Side-chain chemistry at a nanobody interface with a bacterial N-acetyltransferase domain

The site on this bacterial N-acetyltransferase domain-containing protein poses a mixed chemical problem. Methionine, leucine, isoleucine and aromatic side chains lie among glutamates, a lysine and a histidine, across helices, strands and loops. A binder has to cover the nonpolar surface without burying polar groups unpaired.

Target sequence: MVSTERLVIKPLNLSQLKKYTLANGSLEEELNINYITRAVSPGLKAALEYTIIPNMADMNHDYLFYTLWAIISKDTNHLIGDLCFIGEPNEEGAIEIGYGIYEMFRNKGYMREAISGMICWAGKQEKVKSIIAHTMKSNHESYALLIKNNFRKIDEMEFLYKWQVNLSSPP

Starting nanobody: EVQLVESGGGLVQAGGSLRLSCAASGSIFIGLSMGWYRQAPGKQRVVVASIISFGITLYSNSVKGRFTISRDNAKNTVYLQMNSLKPEDTAVYYCWLLGGLGKQYWGQGTQVTVSS

A model of the two together, with the target as the first chain:
């Protein structure tokens, strides 16, 4: 669990992931948070069904790098978004982060704060040395929040930028 | 490791239609970007269509309104429905997948030939 000024960022277990996918208030009731109507996008639903939940069933996986992390506002006690990693660190200690925030909670600095908290968490993980993110070139909001978290653009594809932040901190 | 296998190419008259398929196998994260590129003779490989960010579709200007990209997540397969084909669409079409940490995977390509 990661805590920031305004947020609690909580990794979901397998049972909680299934409740998240139902989007019927059962997760929020278990977490003792307020419910608002939400939808799981078709893409995220597919990722949950075919990738995230199956990967959580593998006892050899470190679930923190395979599950969805719920982003919860302390002020309103609502689920406001989510993030996940795309697998455990590779041989060079790199992980990749994906994230989303619900439309009504955008442009309030929440995702910048959530990513900052996850950078701090990742820096405490012995095997993690860097975080990779991809953004659409047209998504200036996502680009700006990564720069504010000290990500540097390290590669460019036709429609995406690849970003990296290094986590190695000398004593 | 990811493997991509395209099918559905062939010879078609101008104004006709084809549907390309690309089956992905191996350990992949469903929801990563997939798409189609093409390479005409003597030209560079260029984007045709992509599905990114869990379902956002993007098209090159030359194919907007004529081509539709879609994905069957249960089969881990991406499709390109190509309608109103023109001789200018003649190319080798390549399936593309962006894996974790930005690793790119390419299929072997399938030839599409549009005759006048």
């Amino acid at each position: 669990m990661v805590s920031t000024e305004r947020l609690v960022i909580k990794p979901l277990n397998l049972s909680q992931l299934k409740k998240y996918t139902l989007a019927n208030g059962s997760l929020e009731e278990e977490l003792n948070i307020n419910y608002i109507t939400r939808a799981v996008s078709p893409g995220l639903k597919a990722a949950l069904e075919y990738t995230i939940i199956p990967n959580m069933a593998d006892m050899n996986h470190d679930y923190l790098f395979y599950t969805l992390w719920a982003i919860i506002s302390k002020d309103t006690n609502h689920l406001i978004g989510d993030l996940c990693f795309i697998g455990e660190p590779n041989e060079e200690g790199a992980i990749e982060i994906g994230y989303g925030i619900y439309e009504m909670f955008r442009n309030k600095g929440y995702m910048r704060e959530a990513i900052s908290g996850m950078i701090c968490w990742a820096g405490k993980q012995e095997k993690v040395k860097s975080i990779i993110a991809h953004t659409m070139k047209s998504n200036h909001e996502s680009y700006a929040l990564l720069i504010k978290n000290n990500f540097r653009k390290i590669d460019e594809m036709e429609f995406l930028y690849k970003w990296q932040v290094n986590l190695s901190s000398p004593p | 490791e990811v493997q991509l296998v395209e099918s559905g190419g062939g010879l078609v008259q101008a104004g006709g239609s084809l549907r390309l398929s690309c089956a992905a196998s191996g350990s992949i994260f469903i929801g990563l970007s997939m798409g189609w590129y093409r390479q005409a003779p003597g030209k560079q490989r260029v984007v045709v269509a992509s599905i990114i960010s869990f379902g956002i579709t993007l098209y090159s200007n030359s194919v907007k309104g004529r081509f539709t990209i879609s994905r069957d997540n249960a089969k881990n397969t991406v499709y390109l429905q190509m309608n109103s084909l023109k001789p200018e669409d003649t190319a080798v079409y390549y399936c593309w997948l962006l894996g974790g940490l930005g690793k790119q995977y390419w299929g072997q390509g399938t030839q599409v030939t549009v005759s006048s």

All structures and outcomes here are inferred from a computer model of the interface, not measured. Numbering is sequential along each chain and follows no antibody scheme. Edited residues always belong to the binder, and each design is compared with the parent sequence, the best one so far.

1. I56->T, L101->F and G102->S together give a large predicted loss. In the parent sequence, CDR3 residue L101 nestles among target N90, A94, I95, E96 and I132, its backbone hydrogen-bonded to target E96 and K162, while I56 in CDR2 rests on target M136. The new design cannot be placed reliably, so a misfit of the phenyl ring is only one possibility.

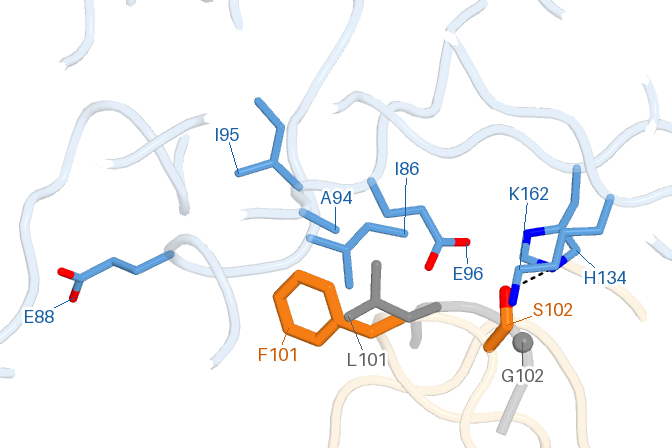
L101->F and G102->S near target I95, E96 and K162, with old side chains gray, new ones orange and target residues blue. Here and below, any dashes link polar atoms that lie close in one sampled model; only those that persist from model to model count as bonds in the text.

2. With L58->A and G100->A, the design comes out ahead in the prediction, and both edits are kept. A58 in CDR2 still meets target F159, and A100, like the glycine, only grazes target I86 and E96. Binder L32 and I52 gain contacts with target I86 and L160 respectively, suggesting a closer overall fit.

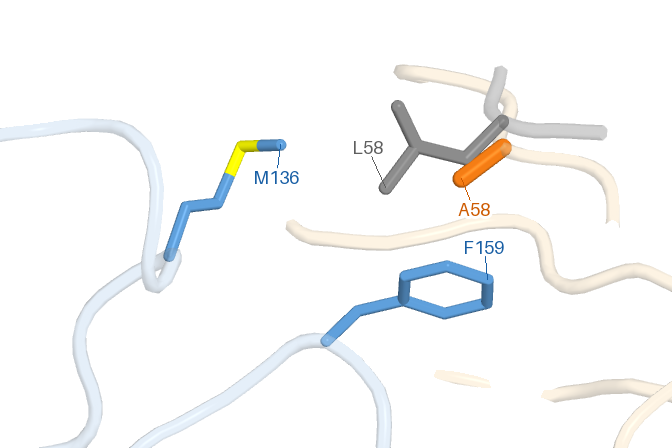
L58->A beside target M136 and F159.

3. L32->I, I52->M and I56->E make a better predicted binder and are carried forward. Residue 32 in CDR1 moves from target I86 to the strand residues E96 and H134. M52 retains target M136 and L160 but releases F159. E56 still lies against target M136 and adds a hydrogen bond to N139, which may suit a chain with a nonpolar stem and polar tip. Binder F29 trades its packing for a backbone hydrogen bond to target T51. No single edit can be credited.

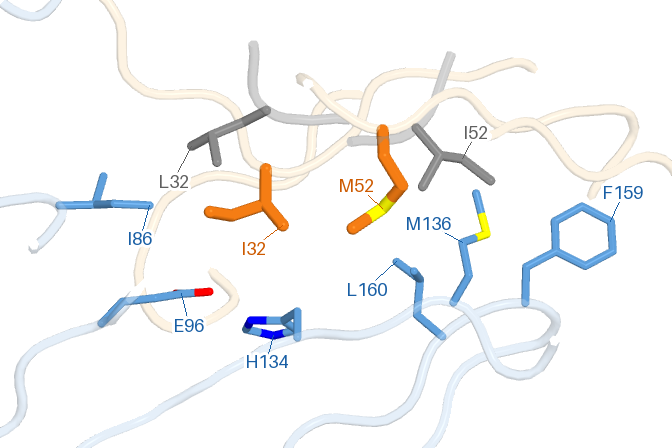
I52->M and L32->I among target E96, H134, M136 and L160.

4. Predicted affinity is lower after M52->F and A58->L, so the parent sequence stays. F52 adds target F159 to its contacts, and L58 meets target M136 and F159 as alanine does. Binder L98, however, loses target H134, hinting that extra bulk in CDR2 disturbs the fit elsewhere.

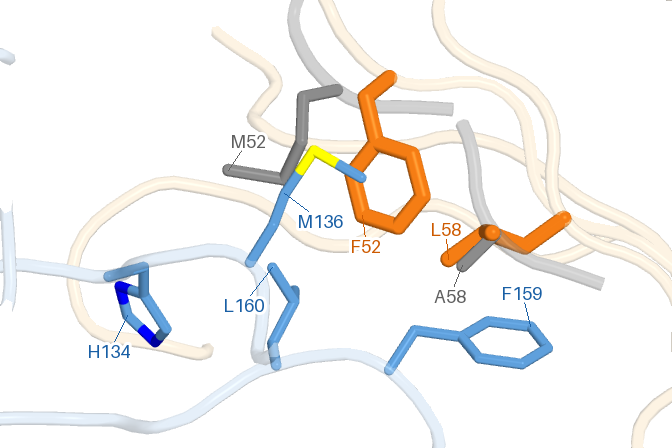
M52->F and A58->L with target H134, M136, F159 and L160.

5. The predicted effect of S33->A and S53->N is positive, and both join the parent sequence. Residue 33 remains at the fringe of target L160, residue 53 gives up a faint contact with target G43, and binder F29 loses its hydrogen bond to target T51. These contacts do not explain the gain.

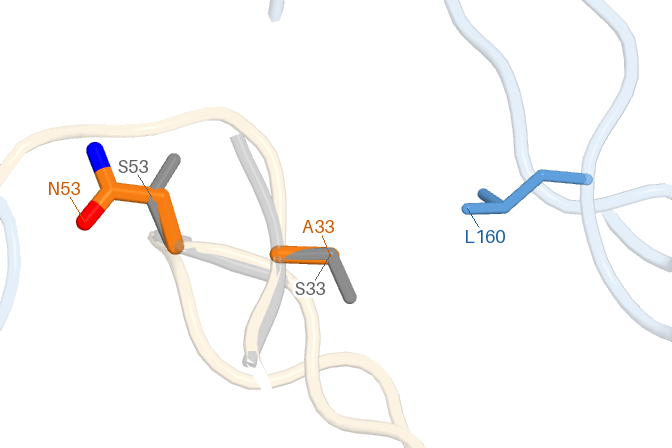
S53->N and S33->A, shown with target L160.

6. Combining A58->L with Y59->H yields a poorer predicted binder, which is discarded. Leucine reaches no partner beyond target M136 and F159, and H59 loses the tyrosine's light touch on F159. Crowding at position 58 would fit designs 2 and 4, although the histidine may contribute.

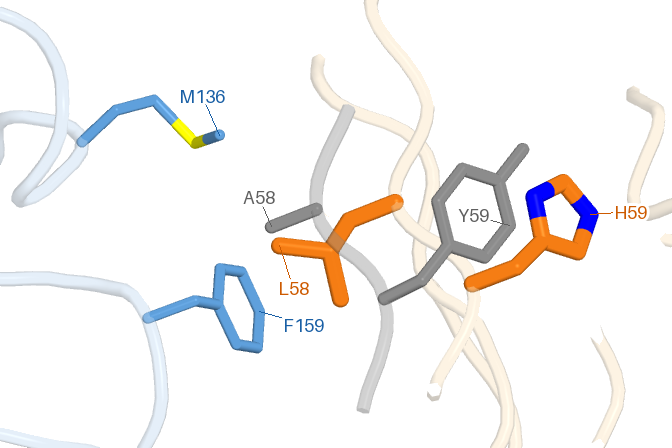
A58->L and Y59->H near target M136 and F159.

7. I32->S, A33->V and L101->Y come out far behind in the prediction. The binder shifts, leaving residues 32 and 33 without lasting contacts and separating M52 from target L160. Y101 hydrogen-bonds to the backbone of target I86 and E88, but loses the leucine's contacts with N90, A94 and I132 and the backbone bond to K162. The new polar bonds apparently cannot replace the original fit.

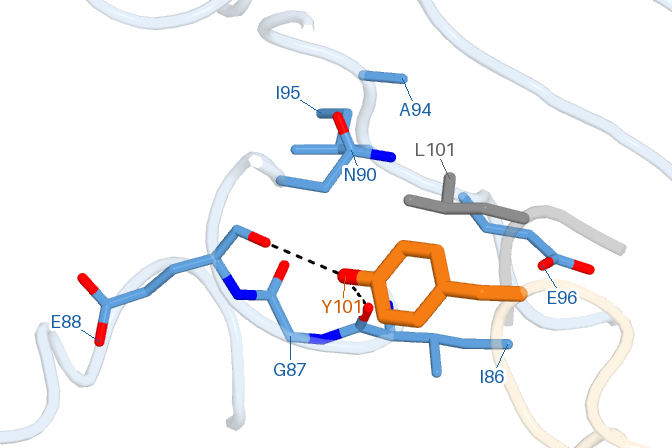
L101->Y among target I86, E88, I95 and E96.

8. A predicted loss follows E56->D, A58->G and Y59->R, and none is kept. The shorter D56 leaves target M136 and only brushes N139. G58 loses target F159 and most of its contact with M136, while R59 finds no stable partner. Trimming CDR2 this far probably uncovers the nonpolar patch.

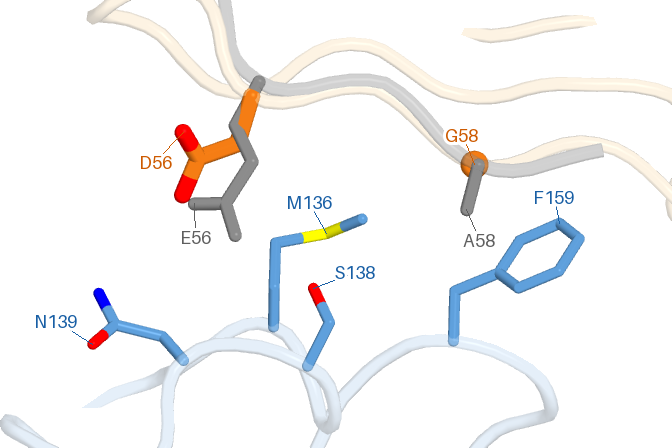
E56->D and A58->G beside target M136, N139 and F159.

9. I30->V and Y59->I leave predicted affinity about the same, and the parent sequence stands. Residue 30 exchanges target T51 for I86, while residue 59 stays marginal to target F159. One packing contact seems to substitute for another.

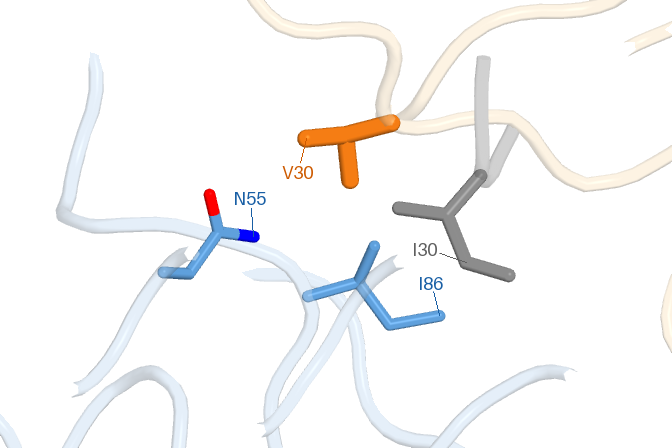
I30->V near target N55 and I86, with the old binder laid onto the new pose.

10. The design carrying I28->T and A58->L falls behind in the prediction. T28 gains a glancing contact with target N55, and L58 keeps the alanine's partners, target M136 and F159. Leucine here has now accompanied a loss with three different companion edits, making it the likely cause.

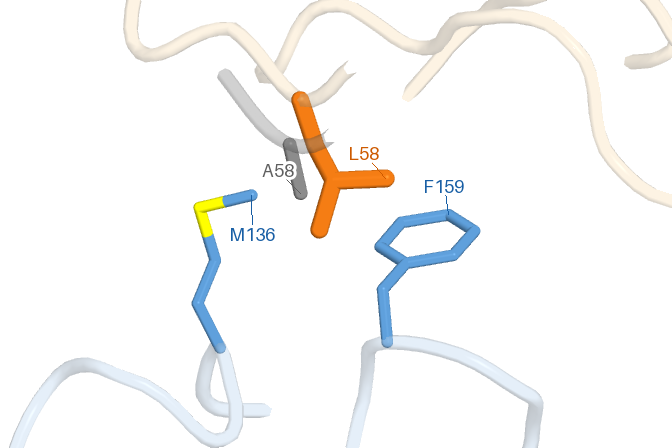
A58->L against target M136 and F159.

11. S50->F with A100->S is roughly neutral in the prediction, and neither is adopted. F50 extends from target F159 to L160, and S100 settles against target I86, hydrogen-bonding to its backbone. Binder A58 meanwhile loses target M136, which may offset these additions.

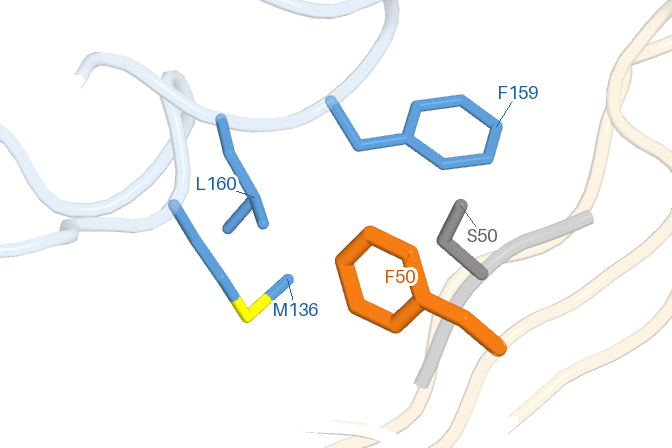
S50->F with target M136, F159 and L160.

12. S50->D, F54->L and T57->I bring a predicted gain, and all three pass into the parent sequence. D50 keeps the contact with target F159, and I57 remains peripheral to M136. L54 covers target G43 as well as L44, perhaps because leucine fits this helix more closely than a rigid ring. Binder E56 also regains its hydrogen bond to target N139. The contributions cannot be separated.

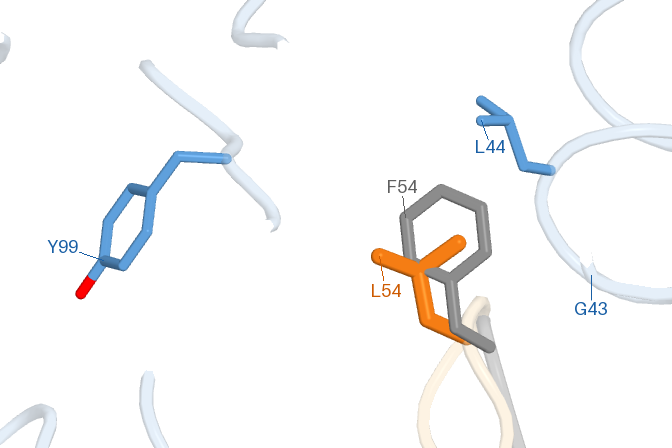
F54->L near target G43, L44 and Y99.

13. After I32->T, A33->Q and L98->N, predicted affinity is far lower, and no dependable binding arrangement emerges. In the parent sequence, I32 and CDR3 residue L98 both lean on target H134, I32 also meets E96, and A33 lies near L160. Making all three polar plausibly weakens the nonpolar cover over the target's strands.

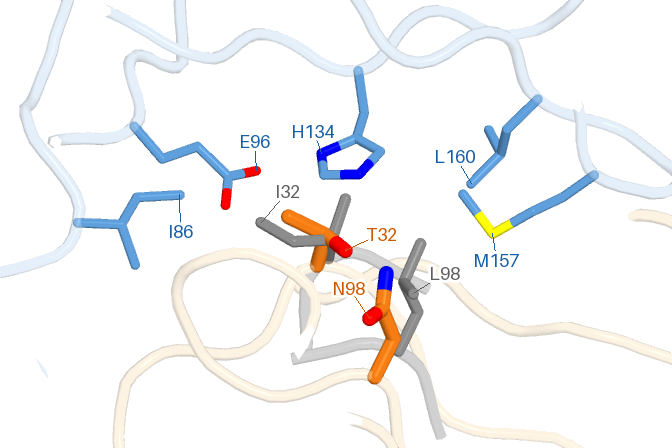
L98->N and I32->T with target E96, H134 and M157.

14. The predicted effect of F29->L, Y59->W and G102->D is strongly negative. Where glycine only skims the target, D102 forms a hydrogen bond to H134 and a salt bridge with K162. Yet the backbone bonds from binder L101 to target K162 and from residue 29 to target T51 disappear, and W59 stays marginal to target F159. The new charge pair may come at the expense of better-placed backbone bonding.

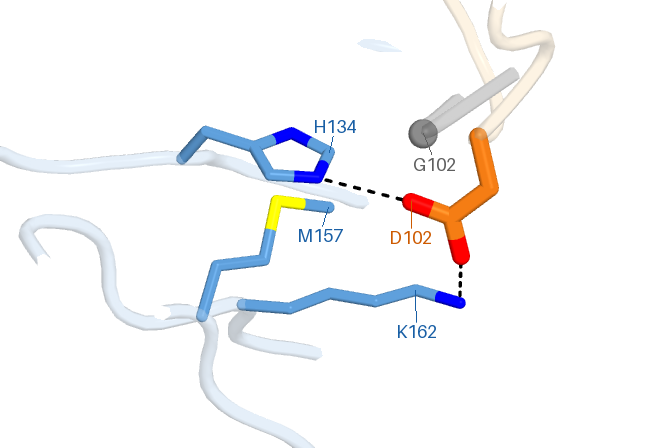
G102->D beside target H134, M157 and K162.

15. I30->V and A58->Y produce a much poorer predicted binder, whose position on the target is uncertain. In the parent sequence, I30 contacts target T51 and I86, and A58 sits against M136 and F159. Since valine is tolerated in design 9, the bulky tyrosine is the stronger suspect.

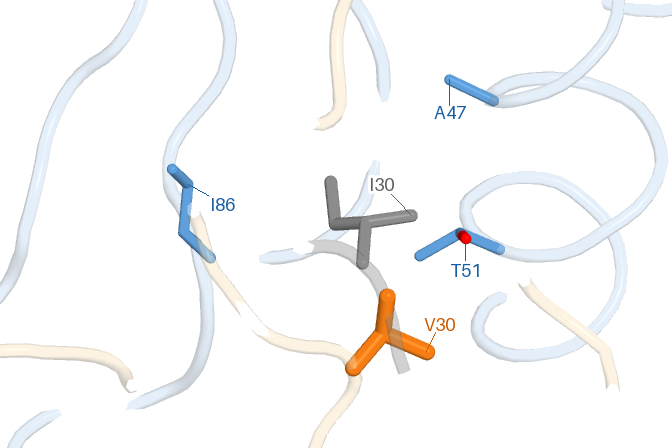
I30->V with target A47, T51 and I86.

16. M52->L and G102->Y put the design far behind in the prediction, with no trustworthy complex to inspect. In the parent sequence, M52 spans target M136 and L160, and G102 lies close to E96, H134 and K162. Tyrosine may not fit the glycine's space or backbone shape, though the branched leucine could also matter.

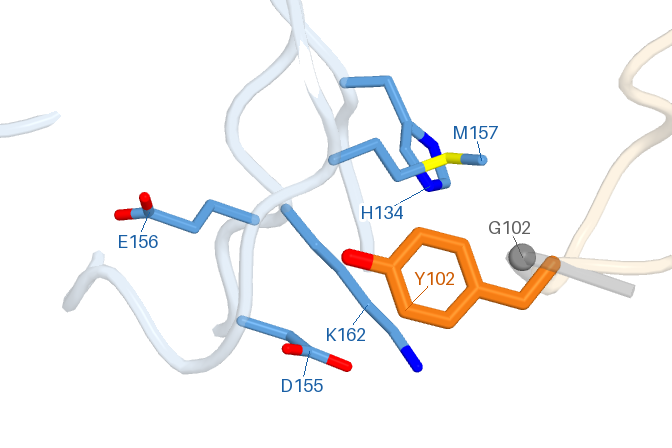
G102->Y among target H134, M157 and K162.

Design 12 is the best overall and a far better predicted binder than the start. It carries L32->I, S33->A, S50->D, I52->M, S53->N, F54->L, I56->E, T57->I, L58->A and G100->A.

Final sequence: EVQLVESGGGLVQAGGSLRLSCAASGSIFIGIAMGWYRQAPGKQRVVVADIMNLGEIAYSNSVKGRFTISRDNAKNTVYLQMNSLKPEDTAVYYCWLLGALGKQYWGQGTQVTVSS

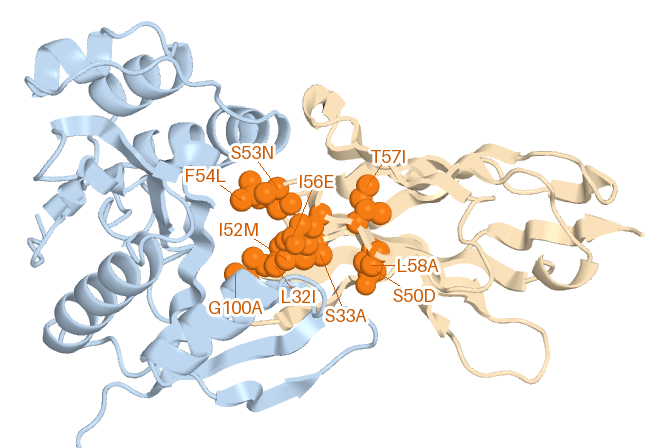
The whole final complex, with the target pale blue, the binder pale orange and side chains that differ from the start as orange spheres.

The predictions favor modest aliphatic side chains over the target's strands: binder L101 beside target A94, I95 and I132, with its backbone bonded to E96 and K162, and binder I32 and L98 against target H134. Along the helical region, they favor binder L54 at target G43 and L44, with binder I30 and the F29 backbone at target T51. Binder N73 and A74 add framework contacts to target A46 and Y50.

Around target M136, F159 and L160, the favored binder combination is a flexible M52, a glutamate at 56 long enough to reach target N139, and a small alanine at 58. Because edits always come in groups, these preferences remain inferences. The predictions argue against leucine, tyrosine or glycine at binder position 58, aromatic rings at 101, replacement of G102, and polar residues at 32 and 98. They also give little reason to pursue new hydrogen bonds or salt bridges that displace existing packing and backbone bonds.